Side-chain changes in a minibinder against a carboxypeptidase N subunit 2-like protein

The starting design was a 69-residue minibinder modelled against carboxypeptidase N subunit 2-like from Schistocerca, or possibly one domain of it. All structures and binding effects here are model predictions, not experimental findings.

Target: MPQWHNSLLKHLDLSFNELNTLPEDAFVHLPYLEQLLLPGNGLQVLPDRLFVSNTRISFLDVSHNGLTTLGTTTFRRLKHLKVLKASDNKLVQLQPTLFEANFLLSEIFVHNNKLTSLSSQLLNATQISLLSLNDNPWHCDCSLKTFLEEVHSRGASLVAATECATPPAMAKRDVILLFHDQIACNVTAQQGDTSTPVTVIESQ

Starting design: VVVEIRPEDFVDYDKPIPPGKSVKLSFSEDGRELLIEVFRYDPEDDGQPRIAVARVPVEEAERLTVKIR

A model of the two together, with the target as the first chain:
């Protein structure tokens, strides 16, 4: 009989099970978990300590839930996280420090949410290469332009064409137009190459 | 491994499955089985009773897909 109860489980698929909540200790006994699939449930929140023992997770799918926020410490222990799918939720914001400990994070899917802006600091610690932003009510201003400049400077691509919702002058226009000098921005914030827009990859 | 949690696995299998559910993975007392415990979620009830459990031998639990109904 083992002295501690730790499973060797590496892949857990809980997709489409109508789960409305998770206790914070739901996965505490799964230290070797590498892939966790939770899409298509009714989750409204992820507890801050939900993943405290799951440091080997490299792929996390929480898409198609009702999440309105992601806690700033929720992913702090996920040092091996490479792919996050959080699309098709009700996310209204992502805090600038959300991914500060996710040094291997390379693919982020946040399409079909309620996002209007993202901080240029969001991706600072990451290895971002692929990002989905489509189908959010983006407010297309200098702040969003600065974020997209950071995406470009890191060599990352957008998964799909992404449209503005506001201001009215930009409504339904591709966010790539932020690079065409149609929006005046403060010069003191410019530190990168602004001549090349981000690359858009057609959906797979 | 695919594990199905069917109506007969619920403690009140002759009643409808409640719409609010939660899950936790734990171990049997002897440590030989991984338990998939299903709890009722009811915001008007302080208790979150276990309403179903499925069991998988630990040596078979490297990859697990859980289907509740």
């Amino acid at each position: 009989m083992p002295q501690w109860h730790n499973s060797l489980l590496k892949h857990l698929d809980l997709s489409f099970n109508e789960l409305n909540t998770l206790p914070e200790d739901a996965f505490v006994h799964l230290p070797y978990l590498e892939q966790l699939l939770l899409p298509g449930n009714g989750l409204q929140v992820l507890p801050d300590r939900l993943f405290v023992s799951n440091t080997r997770i490299s792929f996390l799918d929480v898409s198609h839930n009702g999440l309105t926020t992601l806690g700033t410490t929720t992913f702090r222990r996920l040092k091996h996280l490479k792919v996050l799918k959080a699309s098709d939720n009700k996310l209204v914001q992502l805090q600038p420090t959300l991914f500060e400990a996710n040094f291997l994070l390379s693919e982020i899917f946040v399409h079909n949410n309620k996002l209007t802006s993202l901080s240029s600091q969001l991706l600072n610690a990451t290895q971002i290469s692929l990002l989905s932003l489509n189908d959010n009510p983006w407010h297309c201003d200098c702040s969003l332009k600065t974020f997209l400049e950071e995406v470009h400077s890191r060599g990352a691509s957008l998964v799909a064409a992404t449209e503005c919702a506001t201001p009215p002058a930009m409504a339904k226009r591709d966010v790539i137009l932020l690079f065409h000098d149609q929006i005046a921005c403060n010069v003191t914030a410019q530190q990168g190459d602004t001549s090349t827009p981000v690359t858009v990859i057609e959906s797979q | 491994v695919v594990v199905e949690i069917r109506p007969e696995d619920f403690v009140d299998y002759d009643k409808p499955i409640p719409p609010g559910k939660s899950v936790k993975l734990s171990f049997s007392e002897d440590g030989r089985e991984l338990l998939i415990e299903v709890f009722r979620y009811d915001p008007e009830d302080d208790g979150q009773p276990r309403i179903a459990v499925a069991r998988v031998p630990v040596e078979e639990a490297e990859r697990l897909t859980v289907k509740i109904r």

The binder sat with two strands against the target. Strand 2, including Lys21 through Phe27, made backbone hydrogen bonds with target Asn20 and Ala26 and packed against several leucines. Strand 5 and the preceding loop followed the target from Leu9 to Asn17, also bonding backbone to backbone. Each step mutated the best design so far, called the reference.

1. The first step put tyrosine in place of Phe27 and methionine in place of Val66. Phe27 had rested against target His5, Ser7 and His29, and Val66 against target Leu14. On this prediction, the pair would strengthen binding, and it became the reference. Tyr27 packed on target Leu8 and Leu30 and hydrogen-bonded to the Leu9 backbone, while Met66 kept valine's contacts. Binder Lys21 also gained contacts with target Asn17 and Leu19. The added hydroxyl plausibly anchored the ring, but neither mutation was tested alone.

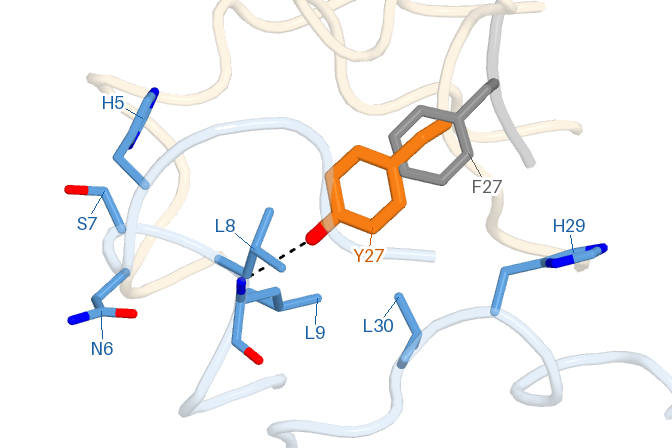
Tyrosine in place of Phe27 near target His5, Leu8, Leu9 and Leu30, with the old side chain gray, the new one orange and target residues blue. Dashes in these pictures mark polar contacts in a single prediction; the text follows the consensus of the predictions, so the two can differ.

2. Histidine went in place of Arg63, which lay against target His11 from strand 5. Predicted affinity fell, and the reference stood. His63 still touched His11, but binder Lys21 lost target Asn17 and Leu19, and binder Tyr27 lost target Leu30. The local contact did not explain these distant changes.

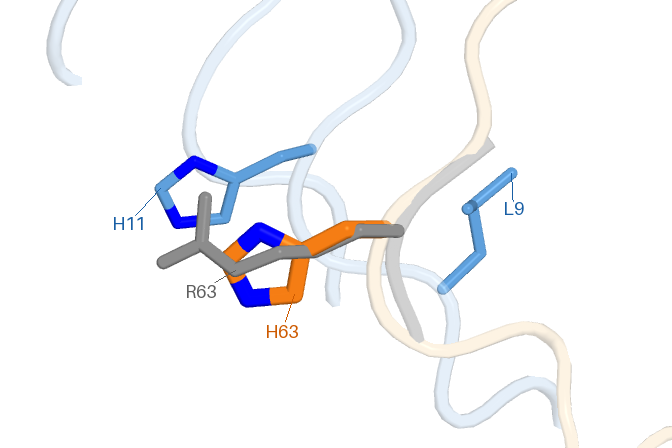
Histidine in place of Arg63, with target Leu9 and His11.

3. Asparagine was tried in place of Asp30, a loop residue with no steady target contact. I would call this neutral for predicted binding, and it was not kept. Asn30 made no lasting contact either, so the charge probably mattered little.

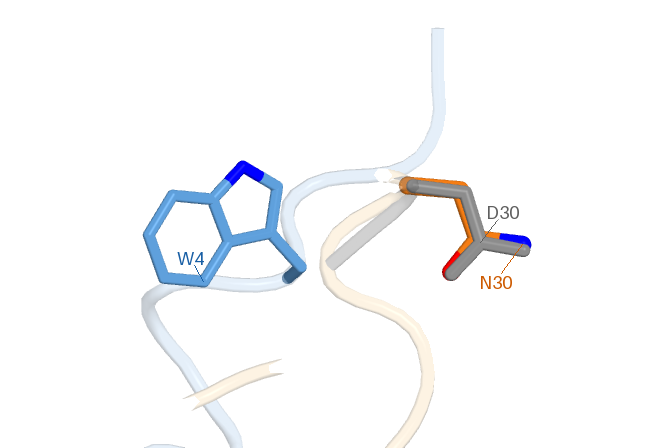
Asparagine in place of Asp30, with target Trp4.

4. This step put asparagine in place of Ser22, which hydrogen-bonded to the backbone of target Thr21, and tyrosine in place of Lys67, which grazed target Asn17. Predicted binding was far worse than the reference's, and both were discarded. The model could not place the binder reliably. Either bulkier side chain may have disturbed its strand's fit.

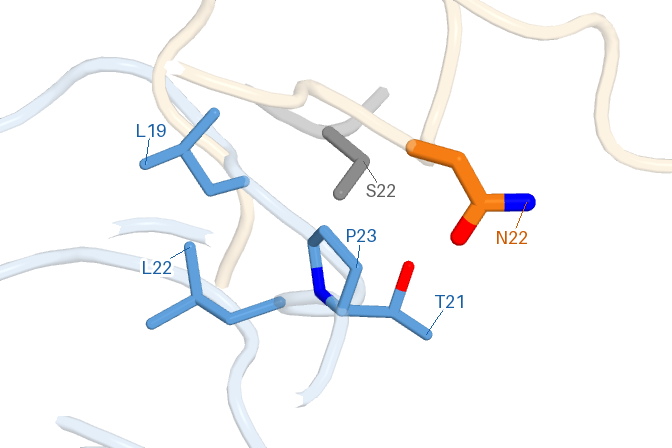
Asparagine in place of Ser22, laid onto the earlier pose beside target Leu19, Thr21, Leu22 and Pro23.

5. Glycine went in place of Asp30 and methionine in place of Glu59, both loop residues without steady target contacts. In the model, the pair appeared to compromise binding severely and was dropped. Gly30 stayed clear and Met59 reached target Asn6, while binder Lys21 lost its packing on target Leu19 and its backbone bond with Thr21. A looser loop or the new contact might have shifted the fit.

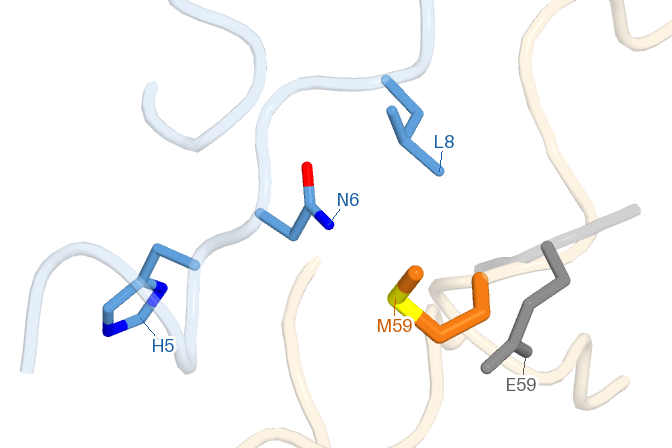
Methionine in place of Glu59, with target His5, Asn6 and Leu8.

6. Asparagine went in place of Tyr27, which touched target Leu8, Leu9 and Leu30, and glutamine in place of Tyr41, a loop residue packed on and hydrogen-bonded to target Thr21. The modelled association deteriorated sharply, so the reference stayed. Asn27 only brushed the target, and Gln41 kept the packing without the hydrogen bond. Losing a ring from among the leucines is a plausible cost, though the two effects could not be separated.

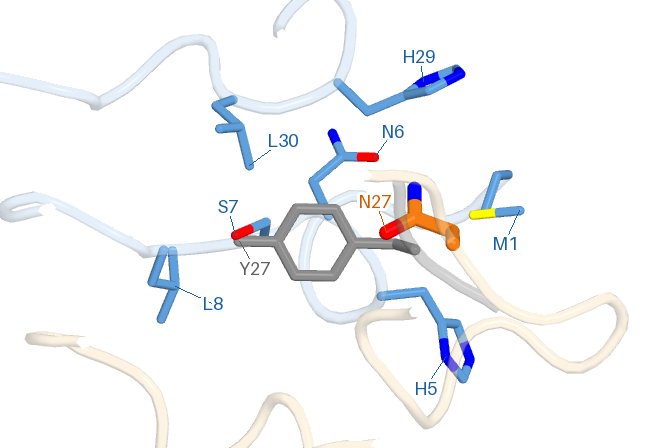
Asparagine in place of Tyr27, near target His5, Ser7, Leu8, His29 and Leu30.

7. Lysine was put in place of Arg50, on strand 4 and without steady target contact. By this prediction, binding would be stronger, and the variant became the reference. Lys50 also stayed off the target, and binder Ser22 and Tyr41 lost their hydrogen bonds to target Thr21. The contacts did not account for the gain.

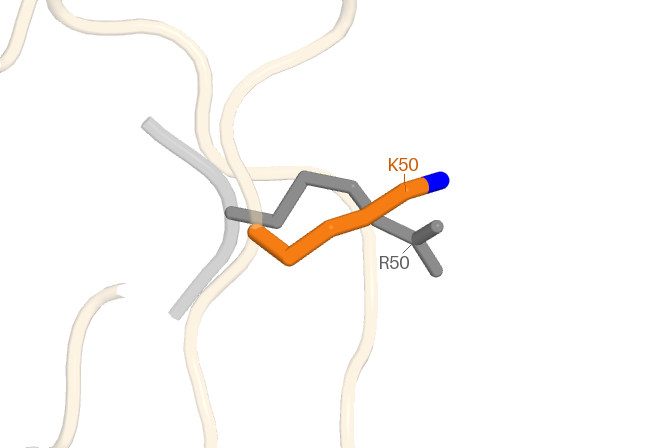
Lysine in place of Arg50, with no target residue close enough to draw.

8. Lysine went in place of Ser22, which now only skimmed target Leu19 through Pro23. Computed affinity dropped steeply, and serine stayed. Lys22 pressed on target Thr21 and Pro23, while neighbouring binder Lys21 lost contacts with target Asn17, Leu19 and Thr21. Together with step 4, this suggested little room for anything larger than serine.

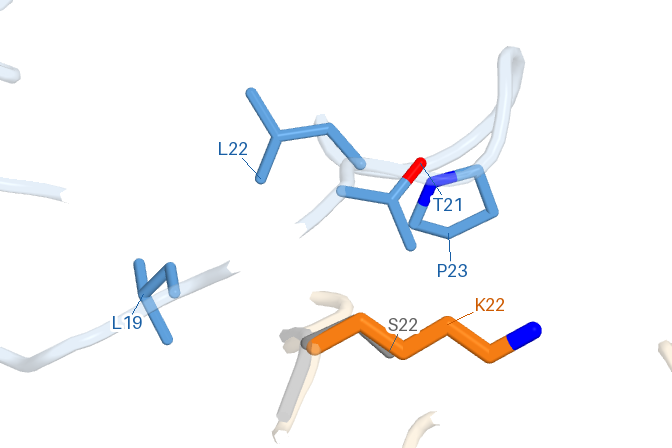
Lysine in place of Ser22, with target Leu19, Thr21, Leu22 and Pro23.

9. Arginine was tried in place of Lys24, which packed on target Asp25 and Ala26 and formed a salt bridge with Asp25. I would rate this an even trade for predicted binding, and lysine remained. Arg24 preserved these contacts, so either long, positive side chain seemed to serve.

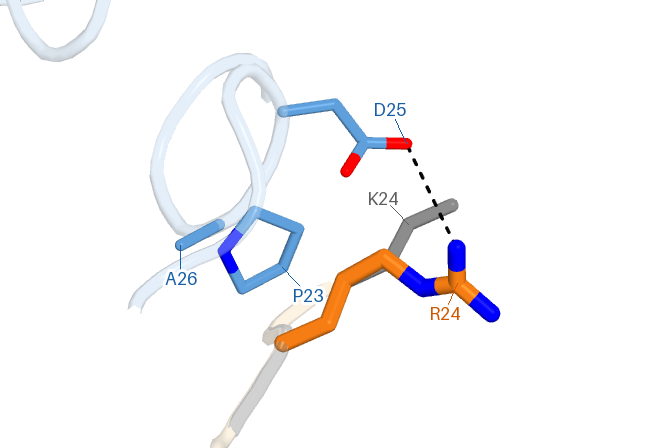
Arginine in place of Lys24, with target Pro23, Asp25 and Ala26.

10. Methionine went in place of Lys67, which had only a glancing contact with target Asn17. Predicted binding was about equal to that of the reference, which stood. Met67 was just as peripheral, suggesting that the positive charge contributed little.

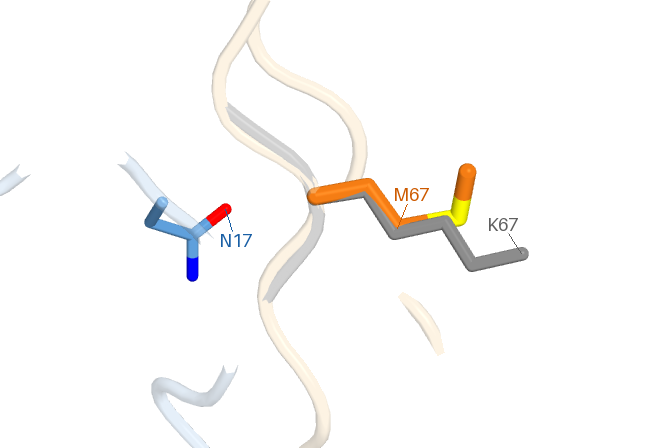
Methionine in place of Lys67, with target Asn17.

11. This step put asparagine in place of Val23, which packed on target Leu19, and leucine in place of Glu62, which lay against target Lys10 and made backbone bonds with Lys10 and His11. The pair appeared to weaken modelled binding greatly and was rejected. The pose shifted, with Asn23 contacting target Asn17 and Glu18 instead of Leu19. Leu62 kept the backbone bonds and packed on target Leu8. A polar amide would suit the Leu19 contact poorly, but neither mutation was isolated.

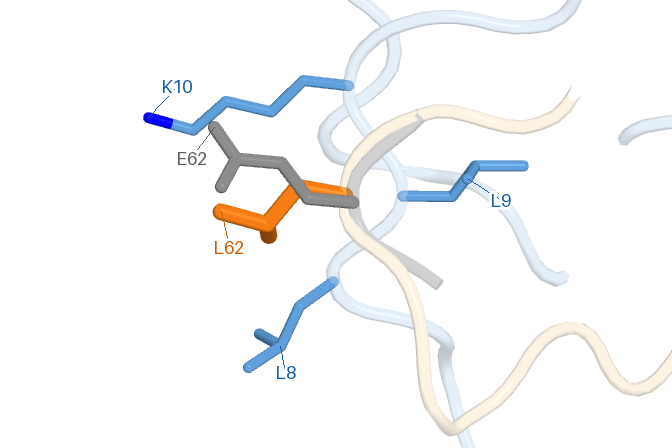
Leucine in place of Glu62, with target Leu8, Leu9 and Lys10.

12. Glutamine went in place of Leu25, which nestled against target Leu12, Phe27 and Leu30 and made a backbone bond with Ala26. The predicted association deteriorated drastically, and leucine stayed. No dependable pose emerged. This hydrophobic patch probably offered an amide nothing to replace its hydrogen bonds with water.

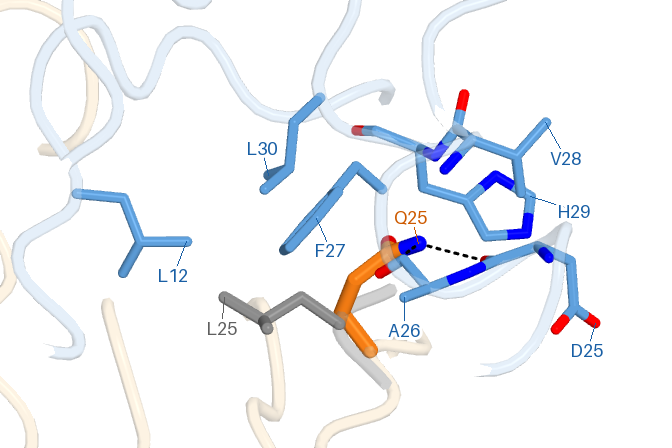
Glutamine in place of Leu25, with target Leu12, Ala26, Phe27 and Leu30.

13. Arginine was put in place of Glu62, the loop residue beside target Lys10 and His11. On this prediction, binding would be little different, and the mutation was not kept. Arg62 retained the backbone bonds and reached target Asn6 and Ser7, but brought a positive charge close to Lys10. The effects may have cancelled, or the backbone may matter most here.

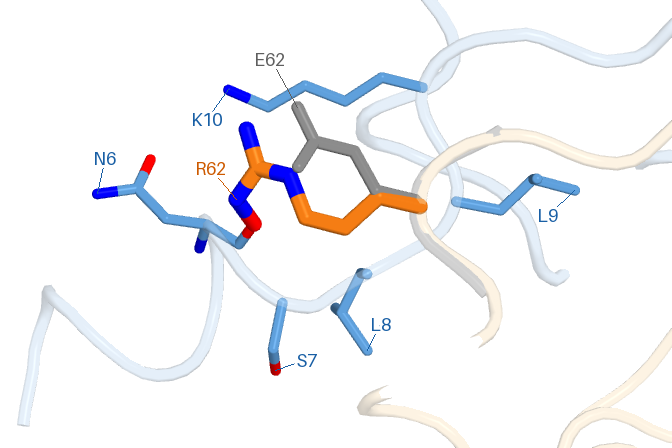
Arginine in place of Glu62, with target Asn6, Ser7 and Lys10.

14. Alanine went in place of Glu59, which had no steady contact, and aspartate in place of Arg63, which packed on and hydrogen-bonded to target His11. Expected affinity stayed roughly level, so the reference stood. Ala59 remained clear and Asp63 kept both interactions. Position 63 apparently did not require a positive charge, although histidine had been unfavorable.

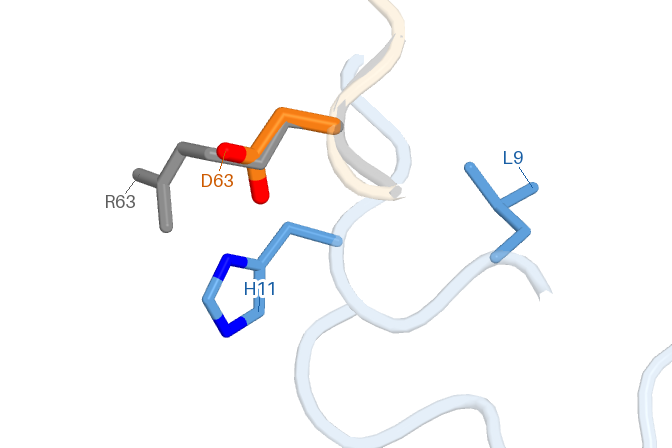
Aspartate in place of Arg63, with target Leu9 and His11.

15. Phenylalanine went in place of Tyr27 and valine in place of Met66, restoring the starting residues. Tyr27 had touched target Leu8 and Leu9, and Met66 target Leu14. I would call the pair a heavy loss for predicted binding, and it was dropped. Phe27 returned to target His5, Ser7 and His29, without the Leu9 hydrogen bond, while Val66 matched methionine's contacts. Binder Lys21 again lost target Asn17 and Leu19. This supported the pair from step 1 without dividing the credit.

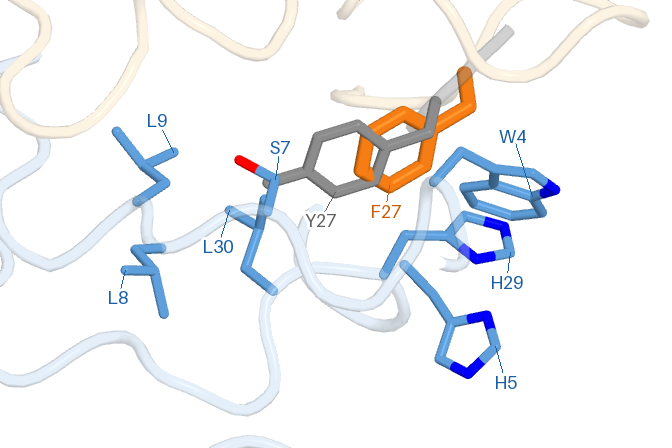
Phenylalanine in place of Tyr27, near target His5, Ser7, Leu8, Leu9 and His29.

16. Glutamate was tried in place of Leu25, which packed on target Leu12, Phe27 and Leu30. Predicted binding fell far below that of the reference, which was retained. As with glutamine, the model found no trustworthy placement, probably because burying a charge among hydrophobic residues is costly.

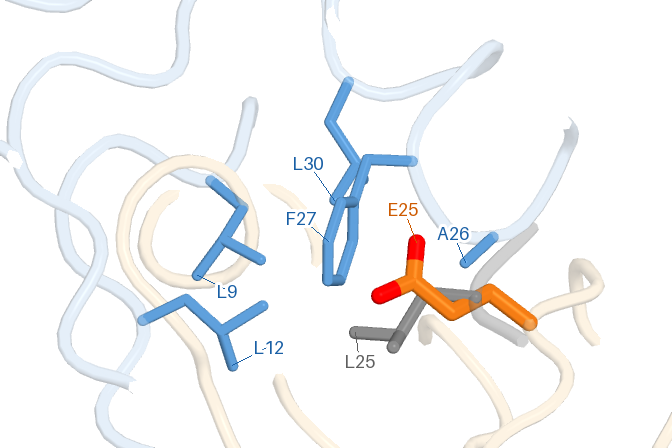
Glutamate in place of Leu25, laid onto the earlier pose beside target Leu12, Phe27 and Leu30.

The best design was the reference from step 7, carrying Tyr27, Lys50 and Met66. Its interface was modelled with confidence, and its predicted binding was far better than the starting design's.

Final design: VVVEIRPEDFVDYDKPIPPGKSVKLSYSEDGRELLIEVFRYDPEDDGQPKIAVARVPVEEAERLTMKIR

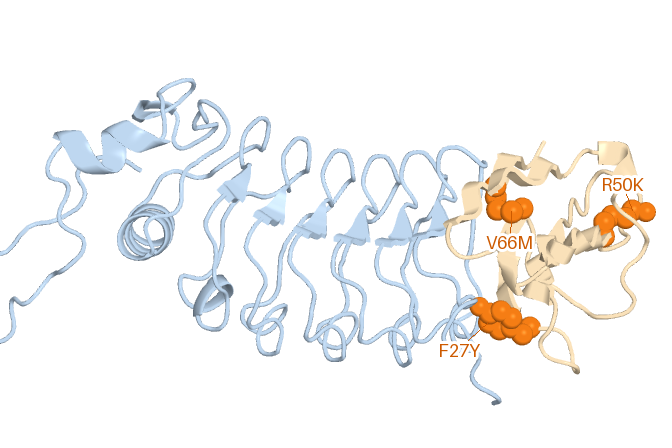
The final complex, with the target pale blue, the binder pale orange and the side chains that differ from the start as orange spheres.

For this target, the predictions favored two strands held by backbone hydrogen bonds, with hydrophobic side chains facing the target's leucines. Binder Leu25 against target Leu12, Phe27 and Leu30 was the clearest requirement, and Val23 and Leu64 made similar contacts with target Leu19 and Leu12. Tyr27, bonded to the target Leu9 backbone, was favored together with Met66 on target Leu14. Lys50 was preferred for no evident reason.

The predictions also favored a small residue at binder position 22, and either lysine or arginine at 24, opposite target Asp25. Binder Lys21 formed a salt bridge with target Glu18, and its packing on target Leu19 vanished in every weaker variant that had a reliable pose. Position 62 tolerated a charge reversal, and positions 30 and 67 the loss of a charge. By these predictions, a designer should avoid polar or charged residues at 25, bulk at 22 and histidine at 63, and be wary of small polar replacements at 23 and 27.